# Designing an antibody Fv against a DUF721 domain-containing protein

The target is a DUF721 domain-containing protein from Candidatus Moranbacteria.

Target sequence: MKSLRDLLNKKNVGKAAEADAKTIESVFFDVLGKELKNVERSDVREVKVKDKKILVRTIHPAVASEIWRKREKIKNKINEELGKETVEVIKAK

Starting heavy chain (HC) and light chain (LC), each numbered sequentially: VH: EVQLQQSGAELVKPGASVKLSCTSSGFISTINYTQWVKQRPEEGLEWIGRINLLSLKTKYDPKFQGKATITVDTSSNTAYLQLNSLTSEDTALYYCTRLPFLGGAWVDYWGQGTLVTVSA VL: DIQMTQSPASLSASVGETVTITCRASGNLWGQLSWFQQKQGKSPQLLVYSASKLADGVPSRFSGSGSGTQYSLKINSLQPEDFGTYYCQHNDVFELTFGGGTKLEIK

Predicted starting complex, target first:
Amino acid sequence: MKSLRDLLNKKNVGKAAEADAKTIESVFFDVLGKELKNVERSDVREVKVKDKKILVRTIHPAVASEIWRKREKIKNKINEELGKETVEVIKAK
Amino acid sequence: EVQLQQSGAELVKPGASVKLSCTSSGFISTINYTQWVKQRPEEGLEWIGRINLLSLKTKYDPKFQGKATITVDTSSNTAYLQLNSLTSEDTALYYCTRLPFLGGAWVDYWGQGTLVTVSA
Amino acid sequence: DIQMTQSPASLSASVGETVTITCRASGNLWGQLSWFQQKQGKSPQLLVYSASKLADGVPSRFSGSGSGTQYSLKINSLQPEDFGTYYCQHNDVFELTFGGGTKLEIK
């Protein structure tokens, strides 16, 4: 049985956790909905999370441009919630 | 299976403080949040706040800022809720919950609740 | 801050009936809405997550639907064990809000 201490000791520097792609994707959509008021959920076709990168496919270049413009703010909010260095890059197309 | 055991009922005087505990057994590595919820008699559920167990970042409902403090002791698998400056409005059942992530989580674990009664 | 309005506040129904409970939000929830059941004297239990997905062990007579600012929980063919209080909940990195609850009573 692993204690809470054992789990936190593996991540003892306040870092990005064992957060899986599902957790990162969930937080990404939370932040996106709050920060991009003129973008609807249906405007985002696909989100892939791999190797500290978020790759976003949108339905239109204008949507991708909005996500790109806010990419650093979105990244910073994800890392605030899940620990720094959880996400390094956000790309949108 | 994760189980959350909460500390026993508290009878306290107005103006005092109380510290409630929530100890987990069967903890799994994907459970990232502990949250606290208040329920006054015959009333609905109110979110107090949460702590992210990995980043140790906390968030509180504005109504509970200054009233509540959430901490965790990793060596004992225990989360705590401290309530300050108690009044009759703080008489309630207090639940701890744990979940792997916010929004869309398919699993949510709840403790049995701790009754806090504030009376002169 | 998201405000959640749950309706009705109470509801009387007979075994075998179908009921619908609604939850309306002041802002877009992006499908991040859960439904909980609380029986008298017990902790809440998760029924539905992500607006429409059933938690493990929840009977198929329960179904959730909705998007944007409006969501519903439908209970088909009520059973005696379905009476209790139902709550919607929105939960994200910015906030967590419960609806006011719907008390479902046997007629």
């Amino acid at each position: 049985m692993k204690s809470l201490r054992d789990l936190l000791n593996k991540k003892n520097v306040g870092k990005a956790a064992e957060a899986d792609a599902k957790t990162i994707e969930s937080v990404f959509f939370d932040v996106l909905g709050k920060e991009l008021k003129n973008v609807e959920r249906s405007d985002v076709r696909e989100v892939k999370v791999k190797d500290k990168k978020i790759l976003v496919r949108t339905i239109h270049p204008a949507v991708a441009s909005e996500i790109w413009r806010k990419r650093e703010k979105i990244k910073n909010k994800i890392n605030e919630e899940l620990g720094k260095e959880t996400v390094e890059v956000i790309k949108a197309k | 299976e994760v189980q959350l055991q909460q500390s026993g009922a508290e009878l306290v005087k107005p103006g005092a403080s109380v510290k409630l505990s929530c100890t987990s057994s069967g903890f799994i590595s994907t459970i990232n949040y502990t949250q606290w919820v208040k329920q006054r008699p015959e009333e609905g559920l109110e979110w107090i706040g949460r702590i992210n167990l990995l980043s140790l970042k906390t968030k509180y409902d504005p109504k509970f800022q200054g009233k509540a403090t959430i901490t965790v002791d990793t060596s004992s698998n225990t989360a705590y809720l401290q309530l300050n400056s108690l009044t009759s409005e703080d008489t309630a059942l207090y639940y701890c919950t744990r979940l792997p992530f916010l929004g869309g989580a398919w699993v949510d674990y709840w403790g049995q609740g701790t009754l806090v009664t504030v009376s002169a | 801050d998201i405000q959640m309005t749950q309706s009705p506040a109470s509801l009387s129904a007979s075994v075998g009936e179908t009921v619908t409970i609604t939850c309306r939000a002041s802002g877009n929830l992006w499908g991040q809405l859960s439904w909980f059941q609380q029986k008298q004297g017990k902790s809440p239990q998760l029924l539905v997550y992500s607006a429409s997905k059933l938690a493990d062990g929840v009977p198929s007579r329960f179904s959730g639907s909705g998007s944007g600012t409006q969501y519903s929980l439908k209970i088909n063919s009520l059973q005696p064990e379905d009476f209790g209080t139902y709550y919607c909940q929105h939960n994200d990195v910015f906030e967590l809000t419960f609806g006011g609850g719907t008390k479902l009573e046997i007629k």

All structures and binding outcomes here are computed predictions, not measurements.

## The CDR loops of both chains

Is the variant with HC Y33N, N52H and L53F a weaker or stronger partner for the target?

Prediction: Weaker, it appears. These changes alter CDR1 and CDR2, but neither the variant nor the starting design docks reliably, so contacts cannot explain the loss.

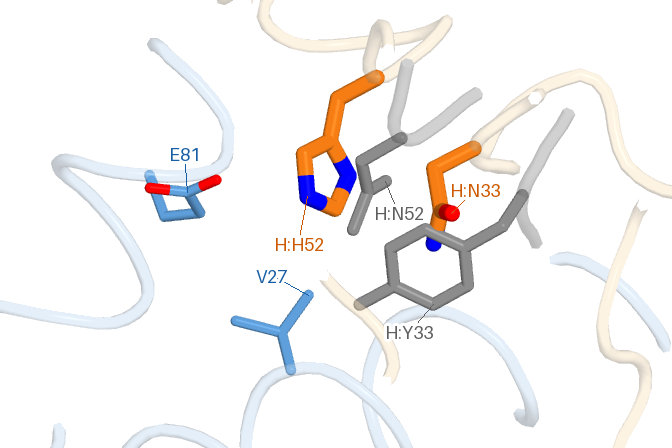
HC N52H and Y33N with target Val27 and Glu81, parent overlaid on the variant's pose; old side chains are gray, new ones orange and target residues blue. Only one of the repeated predictions is pictured each time, with dashes for its possible hydrogen bonds; a bond that most other predictions lack is treated as absent in the text.

Is the combined effect of HC W106Q, LC Q32D and LC E95Y on affinity enhancing, neutral or detrimental?

Prediction: Detrimental. An HC CDR3 aromatic becomes polar, while the LC gains an acid in CDR1 and loses one in CDR3. The binding mode remains too uncertain to suggest a cause.

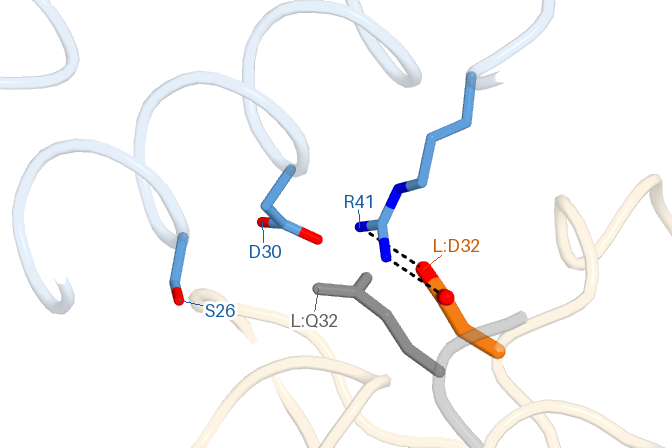
LC Q32D with target Ser26, Asp30 and Arg41.

With HC Y33R, HC N52T and LC F94N, is binding tightened or loosened?

Prediction: Loosened, by the look of it. Two aromatic rings give way to polar side chains, again without a dependable pose to interpret.

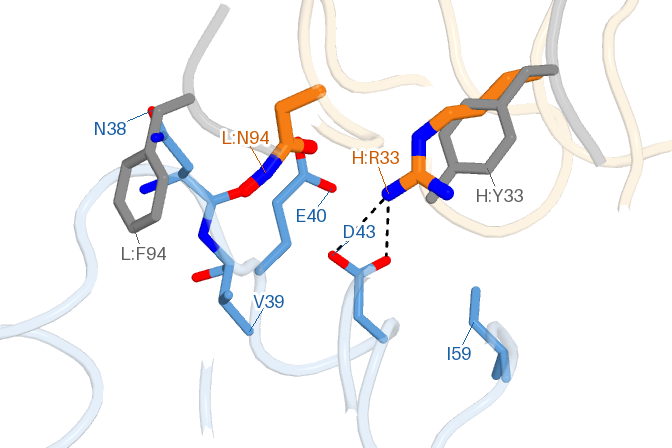
HC Y33R and LC F94N with target Asn38, Val39, Glu40, Asp43 and Ile59, parent overlaid on the variant's pose.

Which word fits the LC V93N variant's binding: stronger or weaker?

Prediction: Weaker. This CDR3 position may prefer a nonpolar side chain, though no trustworthy contacts show why. The starting design remains the parent sequence.

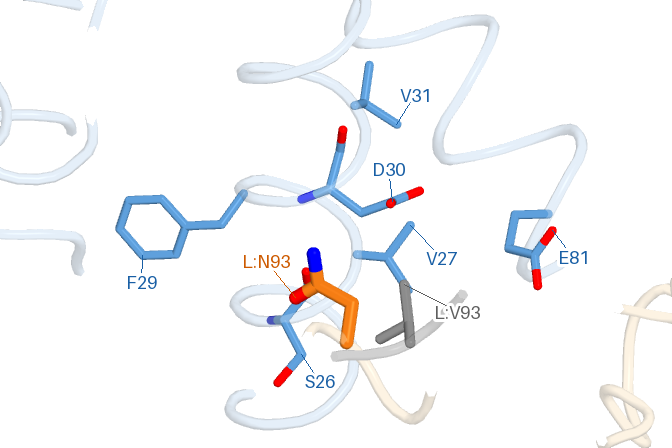
LC V93N with target Ser26, Val27, Phe29, Asp30, Val31 and Glu81.

Do HC L54R and LC D92T make a weaker or stronger partner?

Prediction: Much stronger, it appears. A credible pose emerges, with HC Arg54 in CDR2 grazing target Leu82, Lys84 and Thr86, and LC Thr92 in CDR3 resting against target Asp30. Removing an acid beside Asp30 plausibly relieves repulsion, though this variant cannot separate the two changes. Both enter the parent sequence.

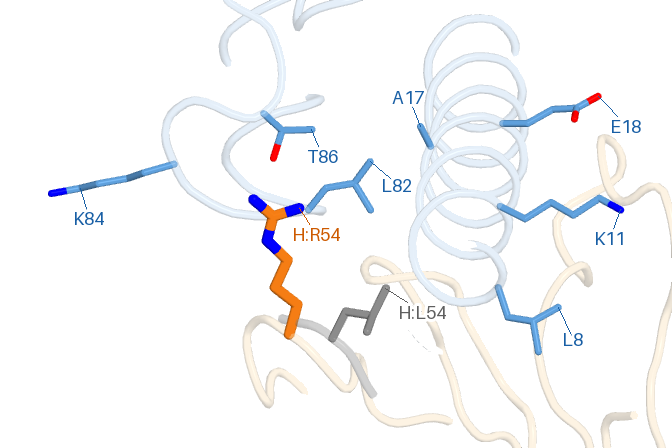
HC L54R with target Leu8, Lys11, Ala17, Glu18, Leu82, Lys84 and Thr86.

## Around the target helix bearing Ser26 and Asp30

How would you classify LC Q32R: enhancing, neutral or detrimental?

Prediction: Neutral. LC Gln32 hydrogen-bonds to target Asp30, whereas arginine forms a salt bridge there and a hydrogen bond to target Ser26. The pose moves and HC Leu102 loses its backbone bond to Ser26, perhaps cancelling the gain. The parent sequence stays.

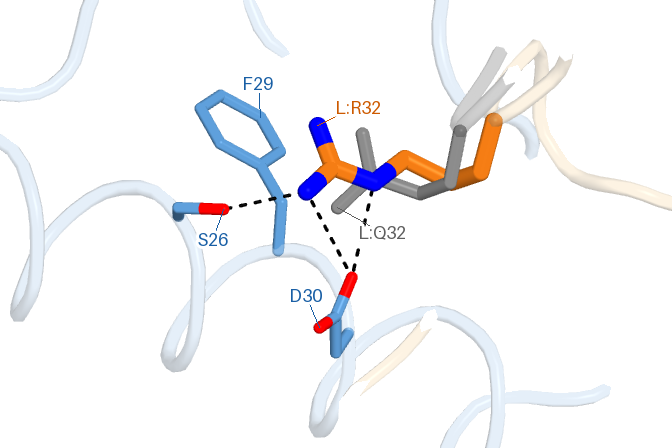
LC Q32R with target Ser26, Phe29 and Asp30.

With LC Q32R, V93I and L96S together, is binding tightened or loosened?

Prediction: Greatly tightened, by the look of it. LC Arg32 bonds to target Asp30 and Ser26, now including the Ser26 backbone. LC Ile93 keeps valine's packing on target Val27 and Glu81 and its backbone bond to Asp30, but no longer packs against Asp30. LC position 96 makes no lasting contact as either residue.

The binder resettles: HC Asn52 and the HC Gly103 backbone gain hydrogen bonds to target Glu81 and Ser26 respectively, while HC Thr30 and Ile31 lose theirs to target Asp20. Since Q32R alone is neutral, the gain seems to need one or both companions. All three changes carry forward.

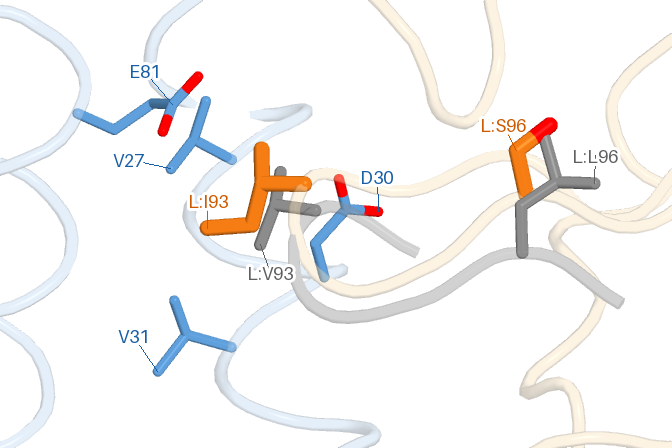
LC V93I and L96S with target Val27, Asp30, Val31 and Glu81.

Is the HC F101L variant's binding stronger or weaker?

Prediction: Weaker. HC Phe101 in CDR3 lies against target Lys22, Thr23 and Ser26. Leucine keeps only the last two, suggesting that the broad ring covers this helix face better.

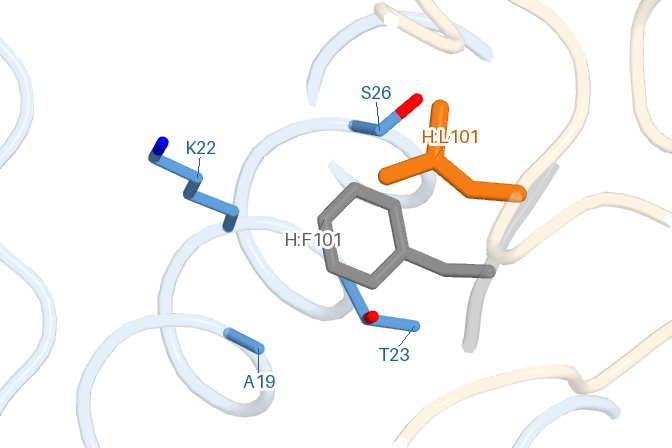
HC F101L with target Ala19, Lys22, Thr23 and Ser26.

Is the variant with HC R50S and G103F a weaker or stronger partner?

Prediction: Much weaker, it appears. Serine cannot maintain the salt bridge from HC Arg50 to target Glu81, and HC Asn52 loses a bond to Glu81 as the pose moves. A new bridge from HC Lys59 to Glu81 evidently does not compensate. HC Phe103 keeps glycine's backbone bond to target Ser26, but its bulk could also contribute.

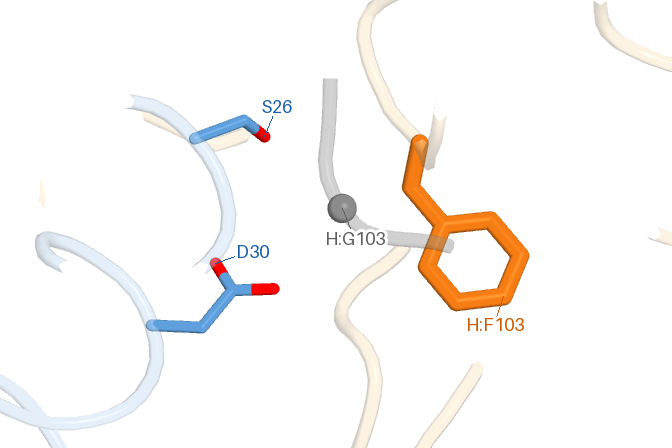
HC G103F with target Ser26 and Asp30.

Is LC I93R enhancing, neutral or detrimental to affinity?

Prediction: Strongly detrimental. Arginine adds a salt bridge to target Asp30 and a hydrogen bond to target Ser26, but gives up isoleucine's packing on target Glu81. The binder moves, and HC Gly103 and LC Arg32 each lose a bond to Ser26. The long, charged side chain seems to gain contacts at its neighbors' expense.

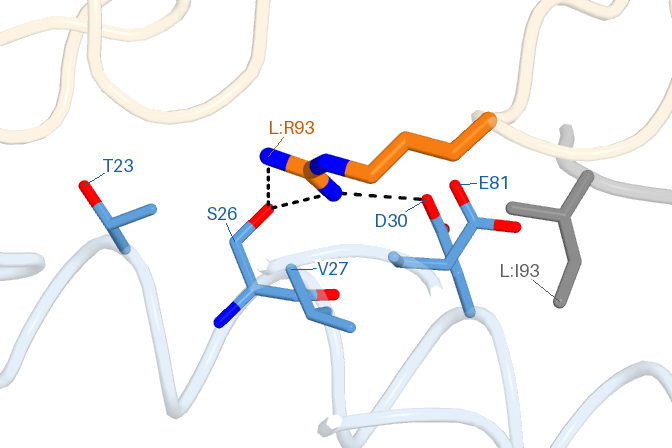
LC I93R with target Thr23, Ser26, Val27, Asp30 and Glu81, parent overlaid on the variant's pose.

## The rim of the interface

With HC I31L and LC R32S, is binding tightened or loosened?

Prediction: Seemingly neither. Where HC Ile31 has no stable contact, leucine packs against target Asp20, Thr23 and Ile24 and bonds to Asp20 through its backbone. In the shifted pose, LC Ser32 trades arginine's bonds to target Ser26 and Asp30 for one to target Arg41. Gains and losses may balance, and neither change is kept.

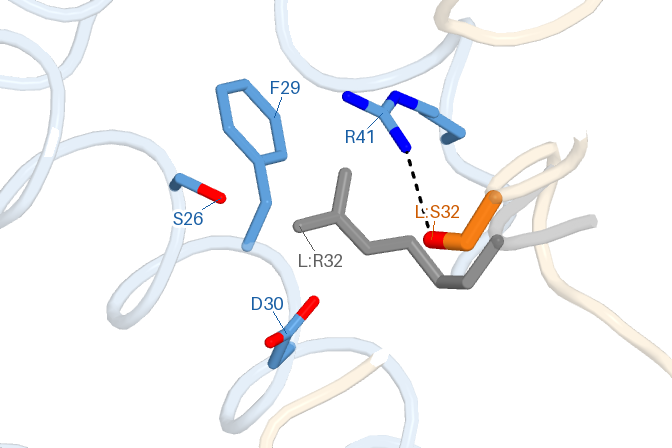
LC R32S with target Ser26, Phe29, Asp30 and Arg41.

Pick the word for binding with HC W106Q and LC I93V: stronger or weaker?

Prediction: Neither; about equal. HC Trp106 has no consistent contact, and glutamine only brushes target Lys22. LC Val93 preserves isoleucine's contacts and adds packing on target Asp30, while LC Phe94 gains contact with target Lys77. Either branched nonpolar residue seems to suit position 93. The parent sequence is unchanged.

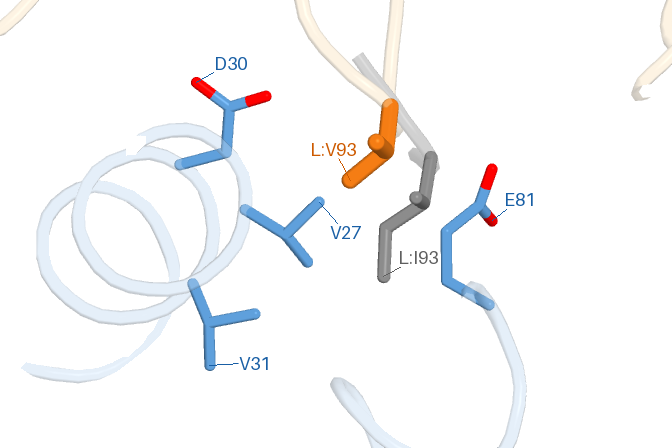
LC I93V with target Val27, Asp30, Val31 and Glu81.

Do HC K57Y and LC E95P make a weaker or stronger partner?

Prediction: Much weaker, it appears, and the variant no longer docks reliably. In the parent sequence, HC Lys57 just reaches target Glu80, while LC Glu95 forms a salt bridge with target Lys34. Proline removes that charge and may distort CDR3, but the tyrosine cannot be cleared of blame.

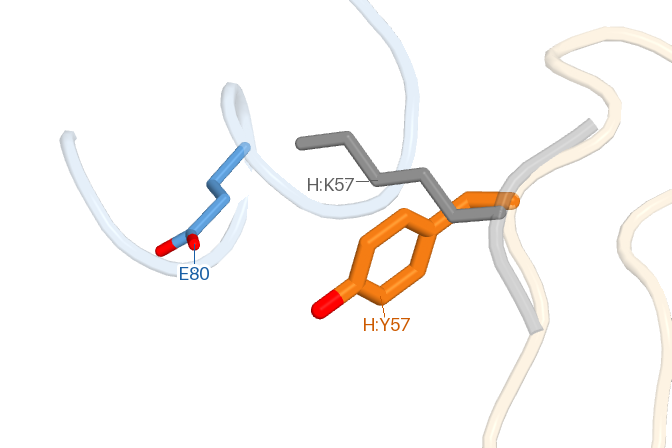
HC K57Y with target Glu80, variant overlaid on the parent's pose.

## Target Glu81, the Phe29–Val44 patch and the helix face

How would you classify HC Y33H: enhancing, neutral or detrimental?

Prediction: Detrimental. HC Tyr33 both packs against target Glu81 and hydrogen-bonds to it. Histidine hardly makes contact and the pose shifts, so tyrosine's reach and hydroxyl probably matter.

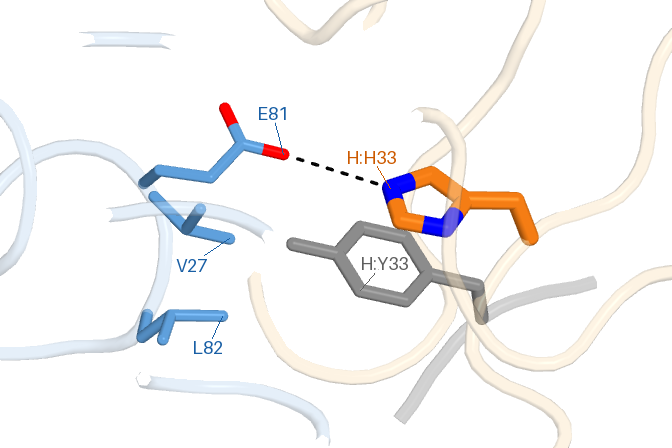
HC Y33H with target Val27, Glu81 and Leu82.

With LC W30D, is binding tightened or loosened?

Prediction: Greatly loosened, by the look of it. LC Trp30 in CDR1 nestles among target Phe29, Leu32, Gly33, Leu36, Val39, Glu40, Arg41 and Val44, and hydrogen-bonds to the Val39 backbone. Aspartate touches only Arg41, and a small charged group is poorly suited to this largely hydrophobic patch. The binder shifts toward contacts with target Asp20, losing bonds from HC Asn52 and Gly103.

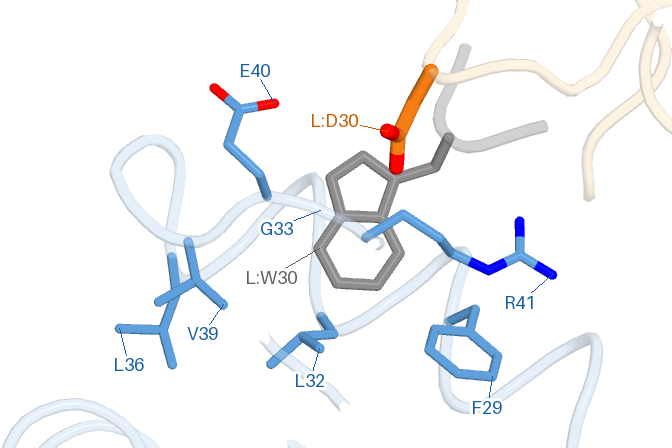
LC W30D with target Phe29, Leu32, Gly33, Leu36, Val39, Glu40 and Arg41.

Is the LC T92D variant's binding stronger or weaker?

Prediction: Much weaker. Both residues sit against target Asp30, but aspartate brings two negative charges together and the pose moves. This isolated reversal supports the inference that D92T contributes to the earlier gain.

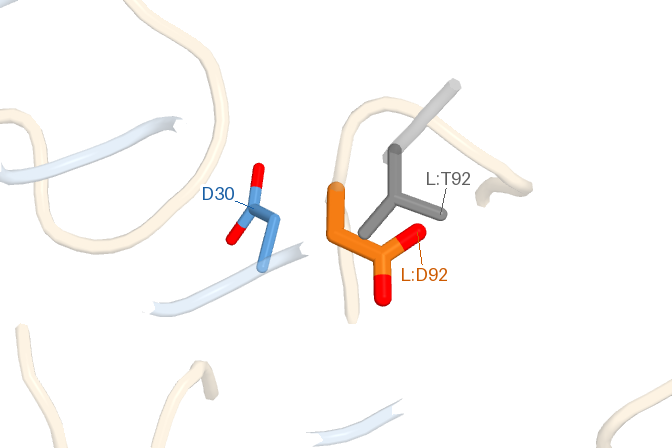
LC T92D with target Asp30.

Is the variant with HC T30M, HC N52L and LC I93V a weaker or stronger partner?

Prediction: Weaker, it appears. HC Leu52 packs on target Leu82 but cannot reproduce asparagine's hydrogen bonds to the side chain and backbone of target Glu81. HC Met30 only skims the area around target Ala16, where threonine packs, and LC Val93 behaves as before.

The pose shifts, costing hydrogen bonds from HC Tyr33, HC Gly103 and LC Trp30, although HC Arg54 gains a salt bridge to target Asp20. Disrupted bonding around Glu81 is a plausible cause, but no single change is isolated.

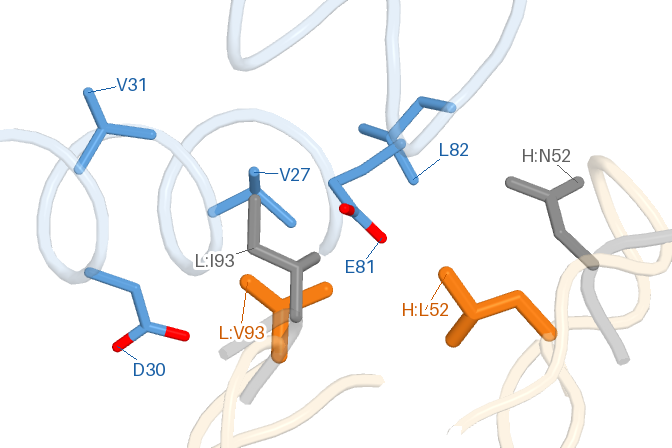
LC I93V and HC N52L with target Val27, Asp30, Val31, Glu81 and Leu82.

Is HC W106Y enhancing, neutral or detrimental to affinity?

Prediction: Enhancing. Tyrosine lightly touches target Lys22, where tryptophan has no lasting contact. The pose adjusts and LC Arg32 loses its bond to the target Ser26 side chain. These contacts do not explain the gain, but the change is kept.

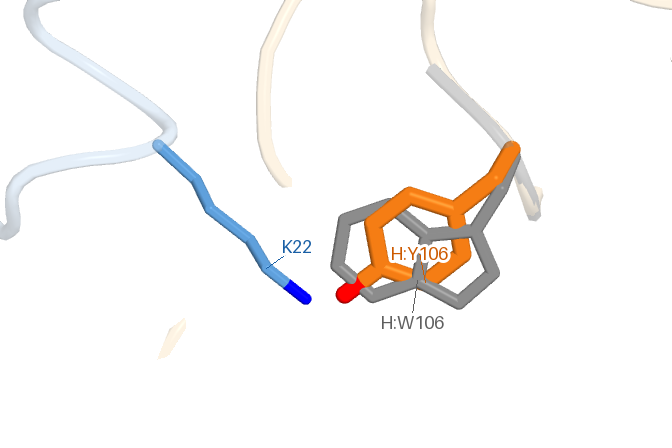
HC W106Y with target Lys22, parent overlaid on the variant's pose.

## What the target wants from a binder

The best design carries HC L54R and W106Y with LC Q32R, D92T, V93I and L96S. It has a confidently modelled interface and is predicted to bind far better than the start.

Final sequence: VH: EVQLQQSGAELVKPGASVKLSCTSSGFISTINYTQWVKQRPEEGLEWIGRINLRSLKTKYDPKFQGKATITVDTSSNTAYLQLNSLTSEDTALYYCTRLPFLGGAYVDYWGQGTLVTVSA VL: DIQMTQSPASLSASVGETVTITCRASGNLWGRLSWFQQKQGKSPQLLVYSASKLADGVPSRFSGSGSGTQYSLKINSLQPEDFGTYYCQHNTIFESTFGGGTKLEIK

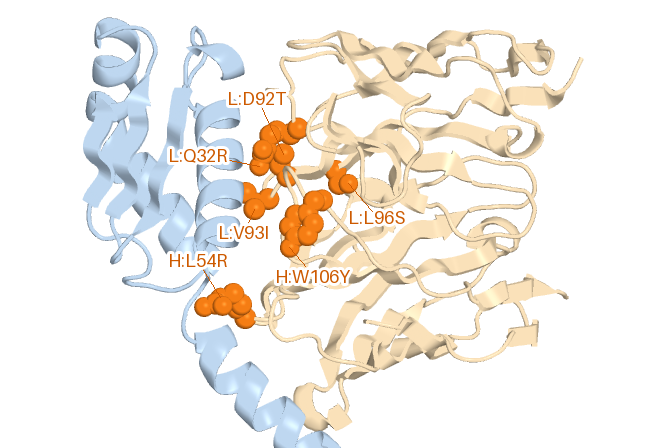
The final complex, with the target pale blue, the binder pale orange and side chains that differ from the start as orange spheres.

The predictions favor large aromatics at two sites: LC Trp30 in the target's hydrophobic patch around Phe29 and Val39, and HC Phe101 across target Lys22, Thr23 and Ser26. Around target Glu81 they favor hydrogen-bond donors and a positive charge, supplied by HC Tyr33, Asn52 and Arg50, of which only Tyr33 is tested alone.

Beside target Asp30, they favor uncharged threonine at LC 92 and isoleucine or valine at LC 93. LC Arg32 pairs with Asp30 but seems replaceable. LC Glu95 complements target Lys34, and tyrosine is preferred over tryptophan at HC 106.

The predictions argue against an acid at LC 30 or 92, arginine or asparagine at LC 93, and shrinking HC Tyr33 or Phe101. They also caution against assuming that an added salt bridge helps, since it can come at the cost of neighboring bonds.